The binder covered a broad, largely helical face of a Flavobacterium polymerase. Aromatic side chains lay among many acidic ones on this surface, with a stretch of loop along one side.

Target sequence: MLEEAHYWNIIAASLKETSNQEDQELFLVSQLEKLTPEEIIGFRLRTDQLLYDTYNSELWCAAYIINHGCSDGGFEYFRCWLLSRGKKVFYDAKANPDSLLAVLDKEKKEYEFEGFWYVAVNAFKNTTQKELFNFIDYETFTTNDENYPILKFSWNIENPQTMQQICPVLYANLWLQHDK

Starting binder, a 76-residue minibinder: KRPLTPAEKRELLEQYEAAKRAYEAALAANRNAGQGDYIARFGRPERNREDLRRRRAHRLALYEHMMDIYNQLYRR

This is the structural model for those sequences.
Amino acid sequence: MLEEAHYWNIIAASLKETSNQEDQELFLVSQLEKLTPEEIIGFRLRTDQLLYDTYNSELWCAAYIINHGCSDGGFEYFRCWLLSRGKKVFYDAKANPDSLLAVLDKEKKEYEFEGFWYVAVNAFKNTTQKELFNFIDYETFTTNDENYPILKFSWNIENPQTMQQICPVLYANLWLQHDK
Amino acid sequence: KRPLTPAEKRELLEQYEAAKRAYEAALAANRNAGQGDYIARFGRPERNREDLRRRRAHRLALYEHMMDIYNQLYRR
Repeated sequence: MLEEAHYWNIIAASLKETSNQEDQELFLVSQLEKLTPEEIIGFRLRTDQLLYDTYNSELWCAAYIINHGCSDGGFEYFRCWLLSRGKKVFYDAKANPDSLLAVLDKEKKEYEFEGFWYVAVNAFKNTTQKELFNFIDYETFTTNDENYPILKFSWNIENPQTMQQICPVLYANLWLQHDK
Repeated sequence: KRPLTPAEKRELLEQYEAAKRAYEAALAANRNAGQGDYIARFGRPERNREDLRRRRAHRLALYEHMMDIYNQLYRR
């Protein structure tokens, strides 16, 4: 895996140099193209690990409130968005999903960034003309799809107090305050 | 590499816009797929791993096709 400090420095540069997700995606691809093929693979593996580390009920509750719904696929792209916000935002949200209110943009409707998932795949193909996933043996990694846990949710929308207990600030500001 | 002619650029732009629409439709389908409302109402999420893999492979193919056209337009 890529060194975590190097990973976050790449993300931080993308935030400094761009102002939207489309430009950030293209910037990340261009920066990754400057790395060795092994480092590009390392970026993908680090991304896989960080996505795996945030696959939990409590963060999913926050995603559900923020996006007004969140399927399994939607949750993956929400976590991609979270990664794209940098180290501090990522670890603050991992520790307490309710922290995310402070970083939301009132003009944005959905917090999903699937393009982030592809940046290493694209950079690897652009520089090597090969498919990145042919070079990863996921059977050796905990991030293999087969190793993802079946989550026991501590919340549901039929009992809103369960959501409020996890994310009181997000709930009060985004769930209760919005028009039906 | 030589500059694109205006006709070549128009053709690639049309192809890019079509590829982008197909990719964005697959994103929307993935966002709406799965059991988001069911999960939020009844709990106990169950990953349909085969379905997830198929949808991911489909989106990857669409993304790569879109980016191939993008590269022909802007990164030649």

In the starting model, the binder's first helix lay against target E114 and Y118, its second met W60, Y64 and the loop from F153 to E158, and its third ran from D145 past Y118 to N126. All structures and binding effects here are model predictions, not experimental findings. Substitutions always refer to the binder, and each step was made on the running best and compared with it.

## Step 1: positions 40 and 75

As far as binding the target goes, A40→V + R75→H was predicted to be strongly detrimental. Binder A40, in the second helix, had nestled against target Y64, W155 and I157, making a backbone hydrogen bond to I157. R75, near the binder's end, had formed a salt bridge with target E33. The variant could not be placed reliably, so its contacts were unknown. A branched valine may have crowded the alanine's site, but neither substitution was isolated.

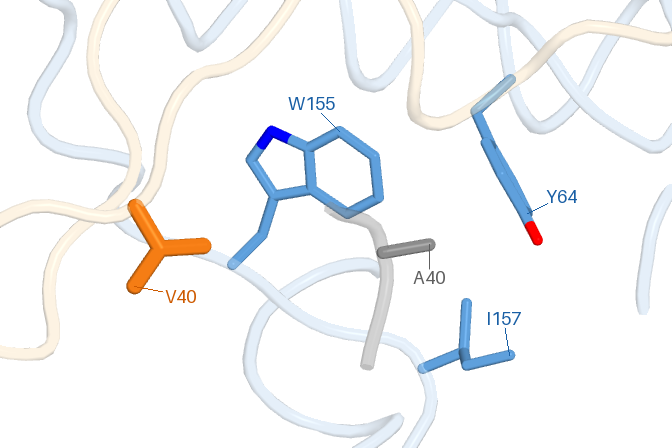
A40→V laid onto the earlier pose near target Y64, W155 and I157, with the old side chain gray, the new one orange and target residues blue. In every panel, a dashed line is a polar contact in that particular model; the text goes by what most predictions agree on, which may be fewer bonds.

## Step 2: positions 42 and 45

With F42→T + P45→V in place, the binder was predicted to hold the target more tightly. Position 42 made no lasting contact as either residue. In the binder's loop, P45 had rested on target L151 and F153, whereas valine touched W60, D72 and F153. A small hydrophobic branch plausibly suited those aromatic rings, although the credit could not be divided. Binder Q35 also reached target S71, while R41 lost its salt bridge to target E158. Both substitutions were carried forward.

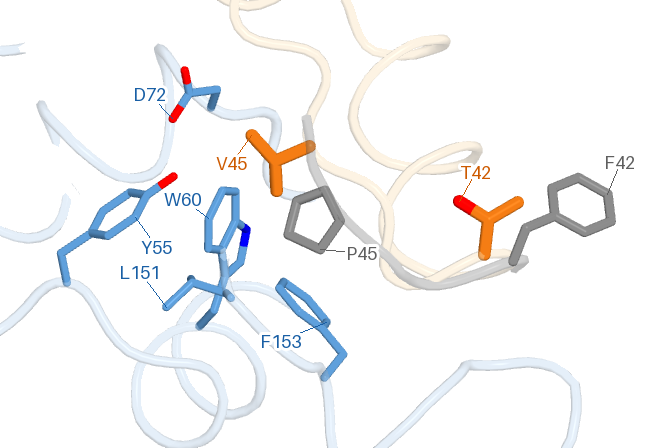
P45→V and F42→T, shown with target Y55, W60, D72, L151 and F153.

## Step 3: position 40

A40→L was evaluated alone, and the result was a far looser predicted binder than the running best. Leucine still touched target Y64 and I157, but the W155 contact and the backbone hydrogen bond to I157 disappeared. Binder Q35 and I39 also left target S71. The larger side chain probably held the two backbones apart, and a new salt bridge from binder R53 to target D145 did not compensate.

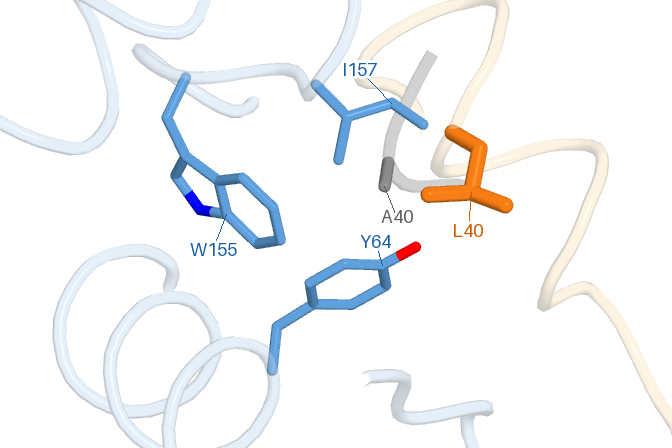
A40→L beside target Y64, W155 and I157.

## Step 4: positions 40 and 52

It seemed that A40→L + L52→I left predicted affinity much lower. L40 retained only target I157, again without the backbone bond, and binder D37 lost its hydrogen bond to target Y64. Position 52, in the third helix, went from grazing target D145 to grazing D72. Since L40 alone had already produced a large drop, it was the likelier cause.

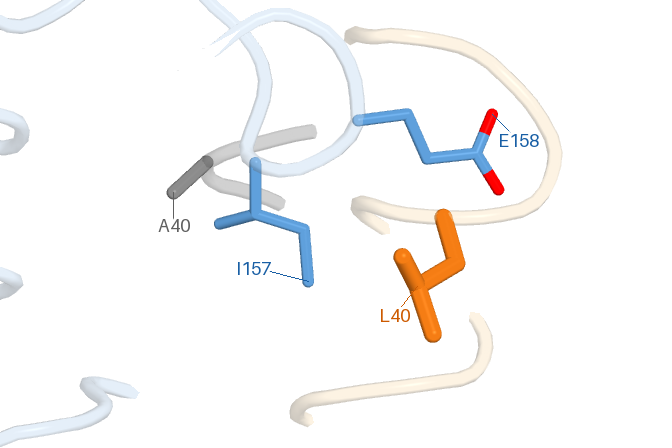
A40→L near target I157 and E158, with the old binder laid onto the new pose.

## Step 5: positions 40 and 49

For modelled binding, A40→L + R49→K was very harmful. The binder shifted on the target, and L40 met Y64 and W155 but lost I157. In the third helix, K49 still lay against target D145 and E146, without the arginine's hydrogen bonds to their backbone. In none of these poses had leucine reproduced the alanine's fit.

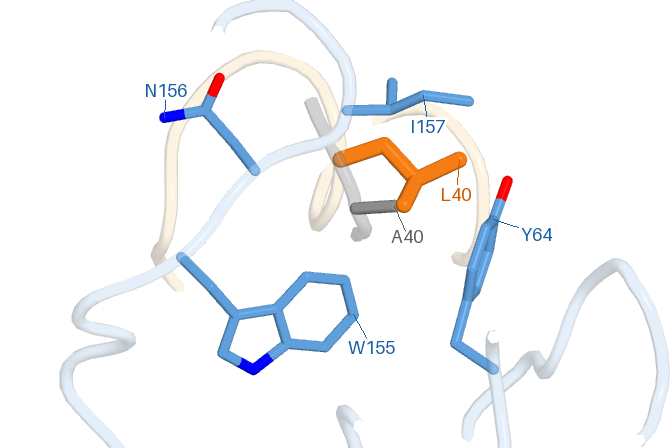
A40→L with target Y64, W155, N156 and I157.

## Step 6: positions 31 and 47

Once R31→H + R47→Y was introduced, the binder was expected to bind much more loosely. In the first helix, H31 kept the backbone hydrogen bond to target S71 but replaced a salt bridge to E112 with a hydrogen bond. In the loop, R47 had paired with target D72 and D145 and leaned on Y148; tyrosine merely rested against D72. Removing positive charge from these acidic sites probably explained the loss, though either substitution could have dominated.

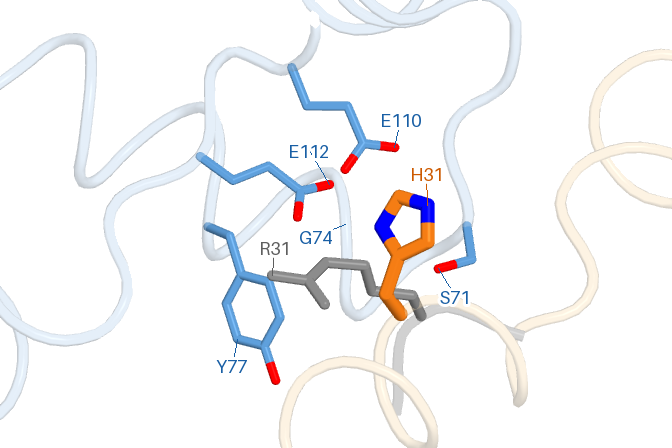
R31→H among target S71, G74, Y77, E110 and E112.

## Step 7: positions 43 and 52

G43→D + L52→I was evaluated next, and gave a much weaker predicted binder than the running best. Binder G43, in the loop, had only brushed target L151 and F153, and L52 had only brushed D145. No dependable pose emerged for the variant. Aspartate may have restricted a turn that needed glycine, or put charge beside a nonpolar patch, but there were no new contacts to confirm either idea.

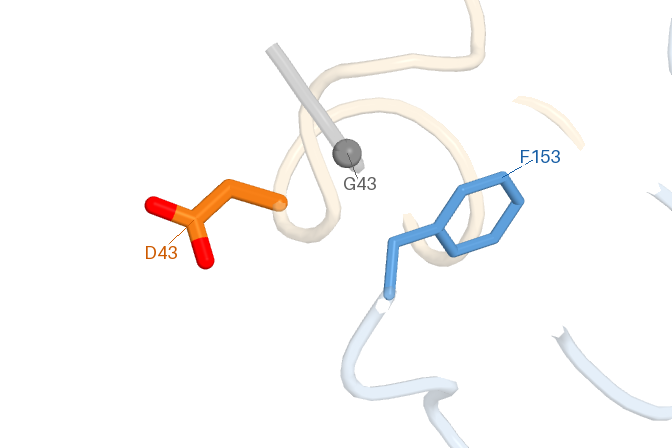
G43→D laid onto the earlier pose beside target F153.

## Step 8: position 27

It appeared that L27→Q left predicted affinity higher. Leucine in the first helix had lain against target Y77 and E114. Glutamine preserved that packing and added a hydrogen bond to E114 and a backbone hydrogen bond to Y77. An amide can donate to a carboxylate where leucine cannot, which likely suited this polar site. Binder Y23 also bonded to E114, and R41 regained its salt bridge to target E158, although R59 lost its hydrogen bond to Y77. Q27 joined the running best.

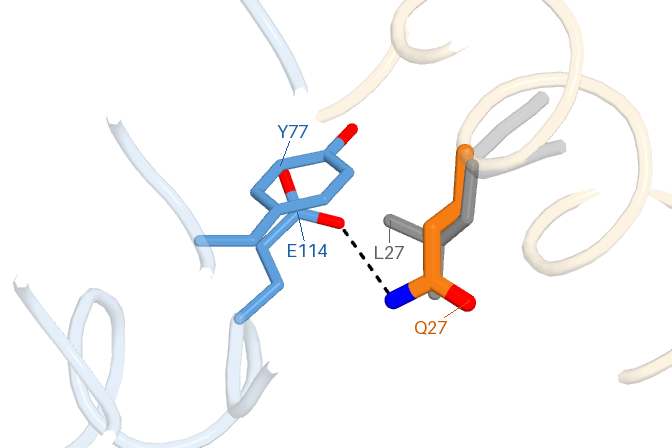
L27→Q next to target Y77 and E114.

## Step 9: positions 39 and 59

Where binding was concerned, I39→T + R59→K was predicted to be detrimental. In the second helix, I39 had spanned target W60 and F153, but the smaller, more polar threonine reached only F153. In the third helix, K59 kept the salt bridge to target E114 and gained a hydrogen bond to Y77, while binder Q27 lost its hold on Y77. Reduced aromatic packing or this rearrangement could each have been responsible.

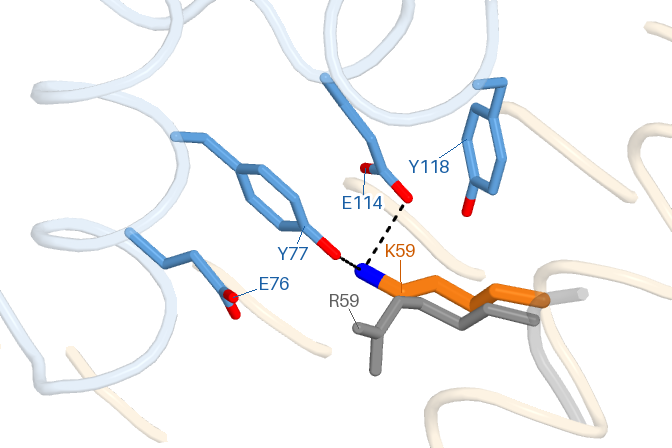
R59→K with target E76, Y77, E114 and Y118.

## Step 10: positions 39 and 64

After I39→D + E64→K, the binder was modelled as binding more loosely. D39 held neither target W60 nor F153, and binder D37 lost its bond to Y64 and sat near the similarly charged D72. In the third helix, E64 had paired with target K125 while lying close to E131; lysine paired with E131 instead. Because that traded one salt bridge for another, the lost hydrophobic contact at position 39 seemed the more probable cost.

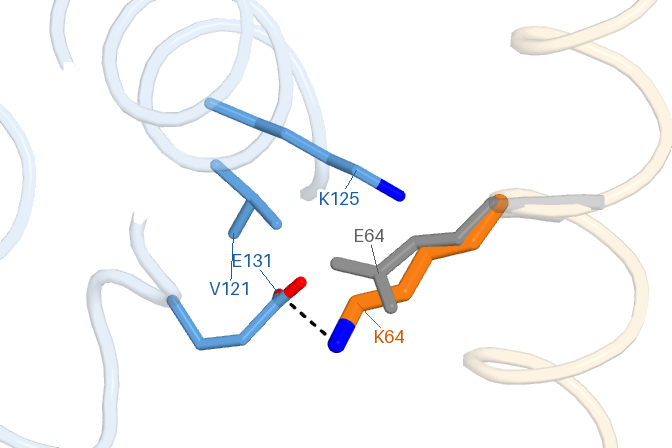
E64→K near target V121, K125 and E131.

## Step 11: positions 45 and 75

The variant under evaluation was V45→K + R75→N, and it was a looser predicted binder than the running best. K45 kept target W60, gave up F153, and gained a salt bridge to D72 and a backbone hydrogen bond to L151. N75 lost the arginine's pairing with target E33, and binder Y63 lost a hydrogen bond to N122. The new polar contacts apparently did not cover these losses.

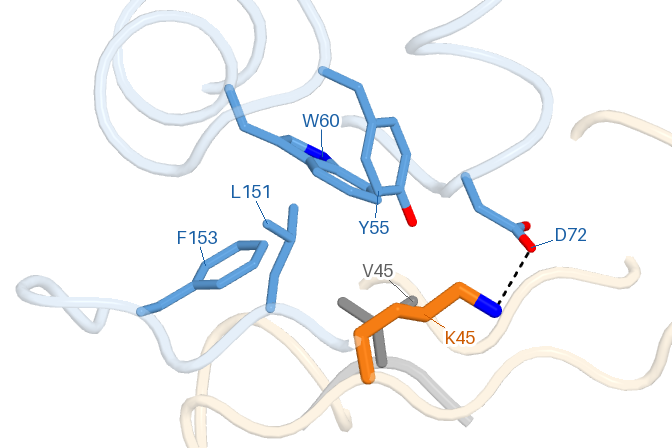
V45→K with target Y55, W60, D72, L151 and F153.

## Step 12: positions 41 and 64

R41→P + E64→Q appeared to lower the computed affinity. R41, in the second helix, had lain along target I157 and E158 and paired with the latter; proline made no stable contact. Its neighbours suffered too, as binder I39 left W60 and D37 lost Y64, perhaps because proline distorted the helix. Q64 exchanged the salt bridge with target K125 for a hydrogen bond to E131, which may also have contributed.

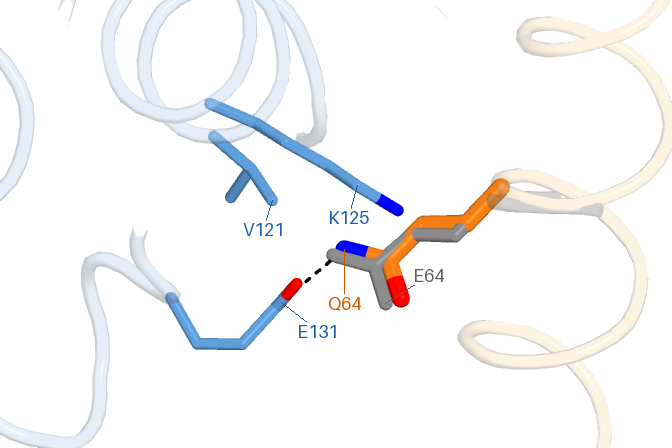
E64→Q near target V121, K125 and E131.

## Step 13: positions 49 and 59

In terms of predicted binding, R49→V + R59→N was beneficial. V49 gave up a hydrogen bond to the backbone of target D145 but lay against both D145 and E146. N59 replaced the salt bridge to target E114 with a hydrogen bond. Binder N30 gained a backbone bond to target S71 and R31 paired with E110, while Q27 lost its Y77 contacts. Shorter side chains may have let the helices settle differently, but the local contacts alone did not explain the gain. Both substitutions were kept.

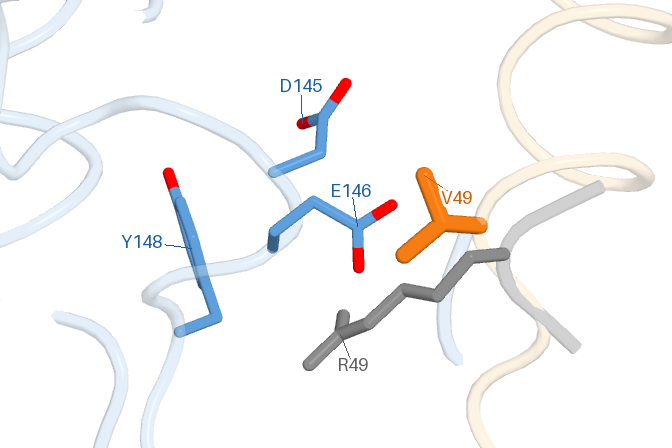
R49→V beside target D145, E146 and Y148.

## Step 14: positions 53 and 64

With R53→K + E64→N, the binder was expected to bind about as before. R53, in the third helix, had formed a hydrogen bond to target N144 and salt bridges to D145 and E146, whereas lysine scarcely reached D145. N64 lost the pairing with target K125 but also removed the repulsion from E131. Binder D68 took over K125, possibly cushioning the change. The running best stayed in place.

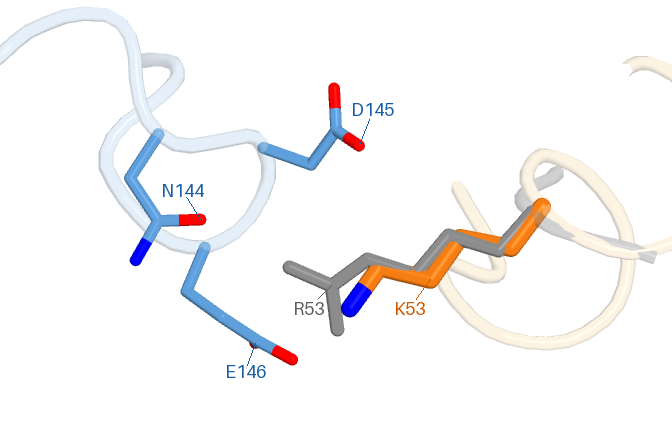
R53→K beside target N144, D145 and E146.

## Step 15: positions 45 and 52

V45→K + L52→F was assessed, and the resulting binder was predicted to be looser than the running best. This time K45 kept both target W60 and F153 while pairing with D72. The bulky F52 moved from target D145 to D72 and E76, and binder Q35 lost its contacts with S71 and D72. Crowding around D72 was a possible cause. Lysine at 45 had now appeared in two weaker variants, though never alone.

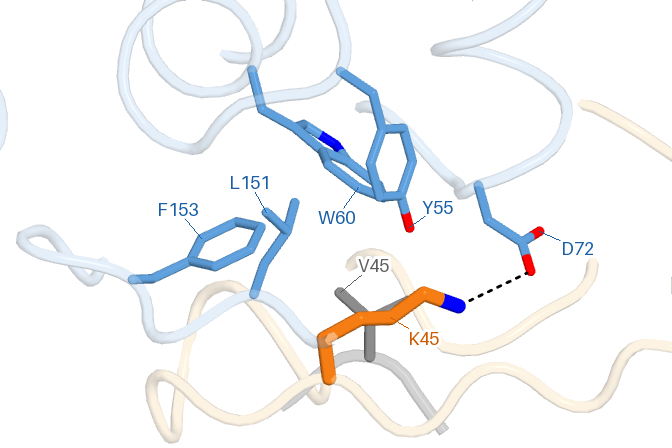
V45→K shown against target Y55, W60, D72, L151 and F153.

## Step 16: position 53

It seemed that R53→E left predicted affinity roughly where it was. Glutamate lost the arginine's bonds to target N144, D145 and E146 and placed a negative charge near D145. The contacts did not account for such tolerance. Together with step 14, it suggested that these salt bridges contributed little, perhaps because water competed for them. The substitution was not kept.

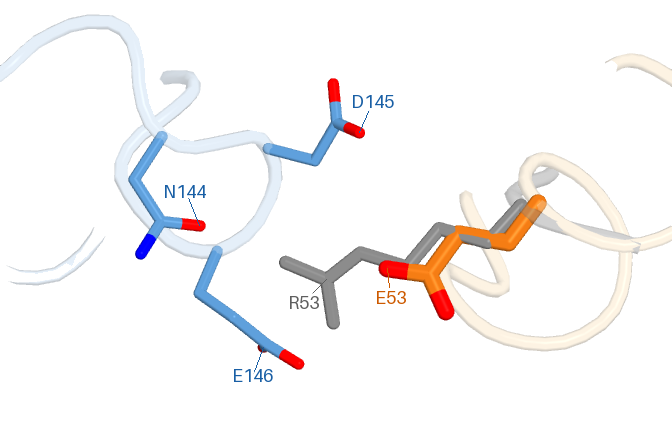
R53→E beside target N144, D145 and E146.

## Step 17: positions 23 and 41

As for binding the target, Y23→M + R41→N was predicted to be unfavorable. Y23, in the first helix, had rested on target E114 and Y118, which methionine only skimmed. N41 kept target I157 but no longer reached E158, and binder N59 lost its hydrogen bond to E114. Both sites probably benefited from the larger original side chains, though their shares were not separated.

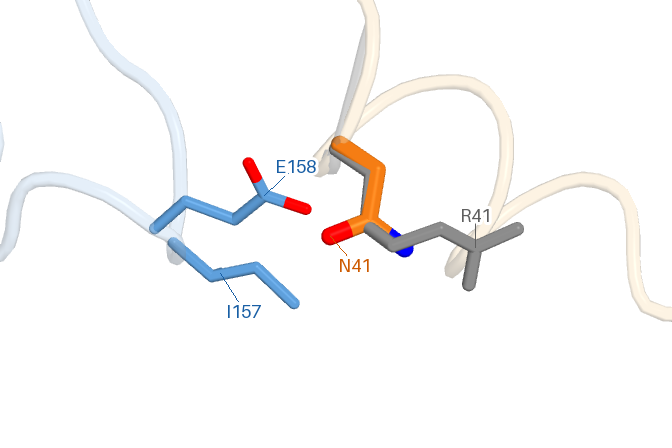
R41→N next to target I157 and E158.

## What the predictions favored

The best design overall came from step 13 and carried L27→Q + F42→T + P45→V + R49→V + R59→N. It had a confidently modelled interface and was predicted to bind far better than the starting design.

Final binder: KRPLTPAEKRELLEQYEAAKRAYEAAQAANRNAGQGDYIARTGRVERNVEDLRRRRAHNLALYEHMMDIYNQLYRR

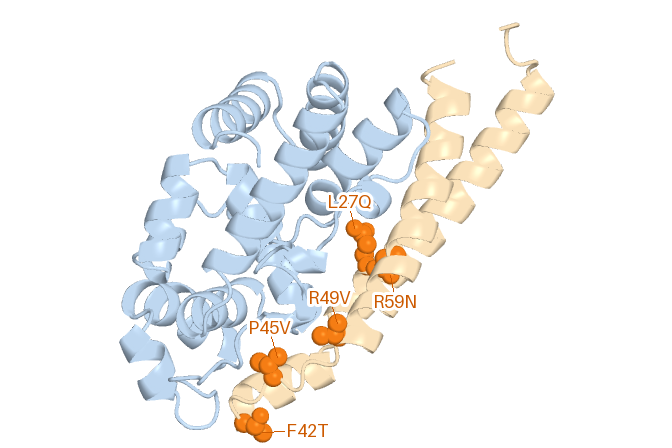
The final complex, with the target pale blue, the binder pale orange and the side chains that differ from the start as orange spheres.

The predictions most clearly favored alanine at binder position 40, where it fitted among target Y64, W155 and I157 and allowed a backbone hydrogen bond. On evidence from paired substitutions, they also favored hydrophobic I39 and V45 against W60 and F153, glycine at 43, long R41 along I157 and E158, and aromatic Y23 against Y118. Binder L60 and Y63 also covered Y118 but were never varied.

Around target E114, neutral amides were favored: Q27 helped on its own, although its contacts faded in the final model, and N59 helped in company with V49. Positive charge appeared useful at binder 31 and 47, facing target E110, E112 and D145, but was dispensable at 49, 53 and 59. The models argued against bulk at 40 and, less certainly, against polar residues at 39, proline at 41, aspartate at 43 and lysine at 45. On this acidic surface, an added salt bridge did not by itself predict tighter binding.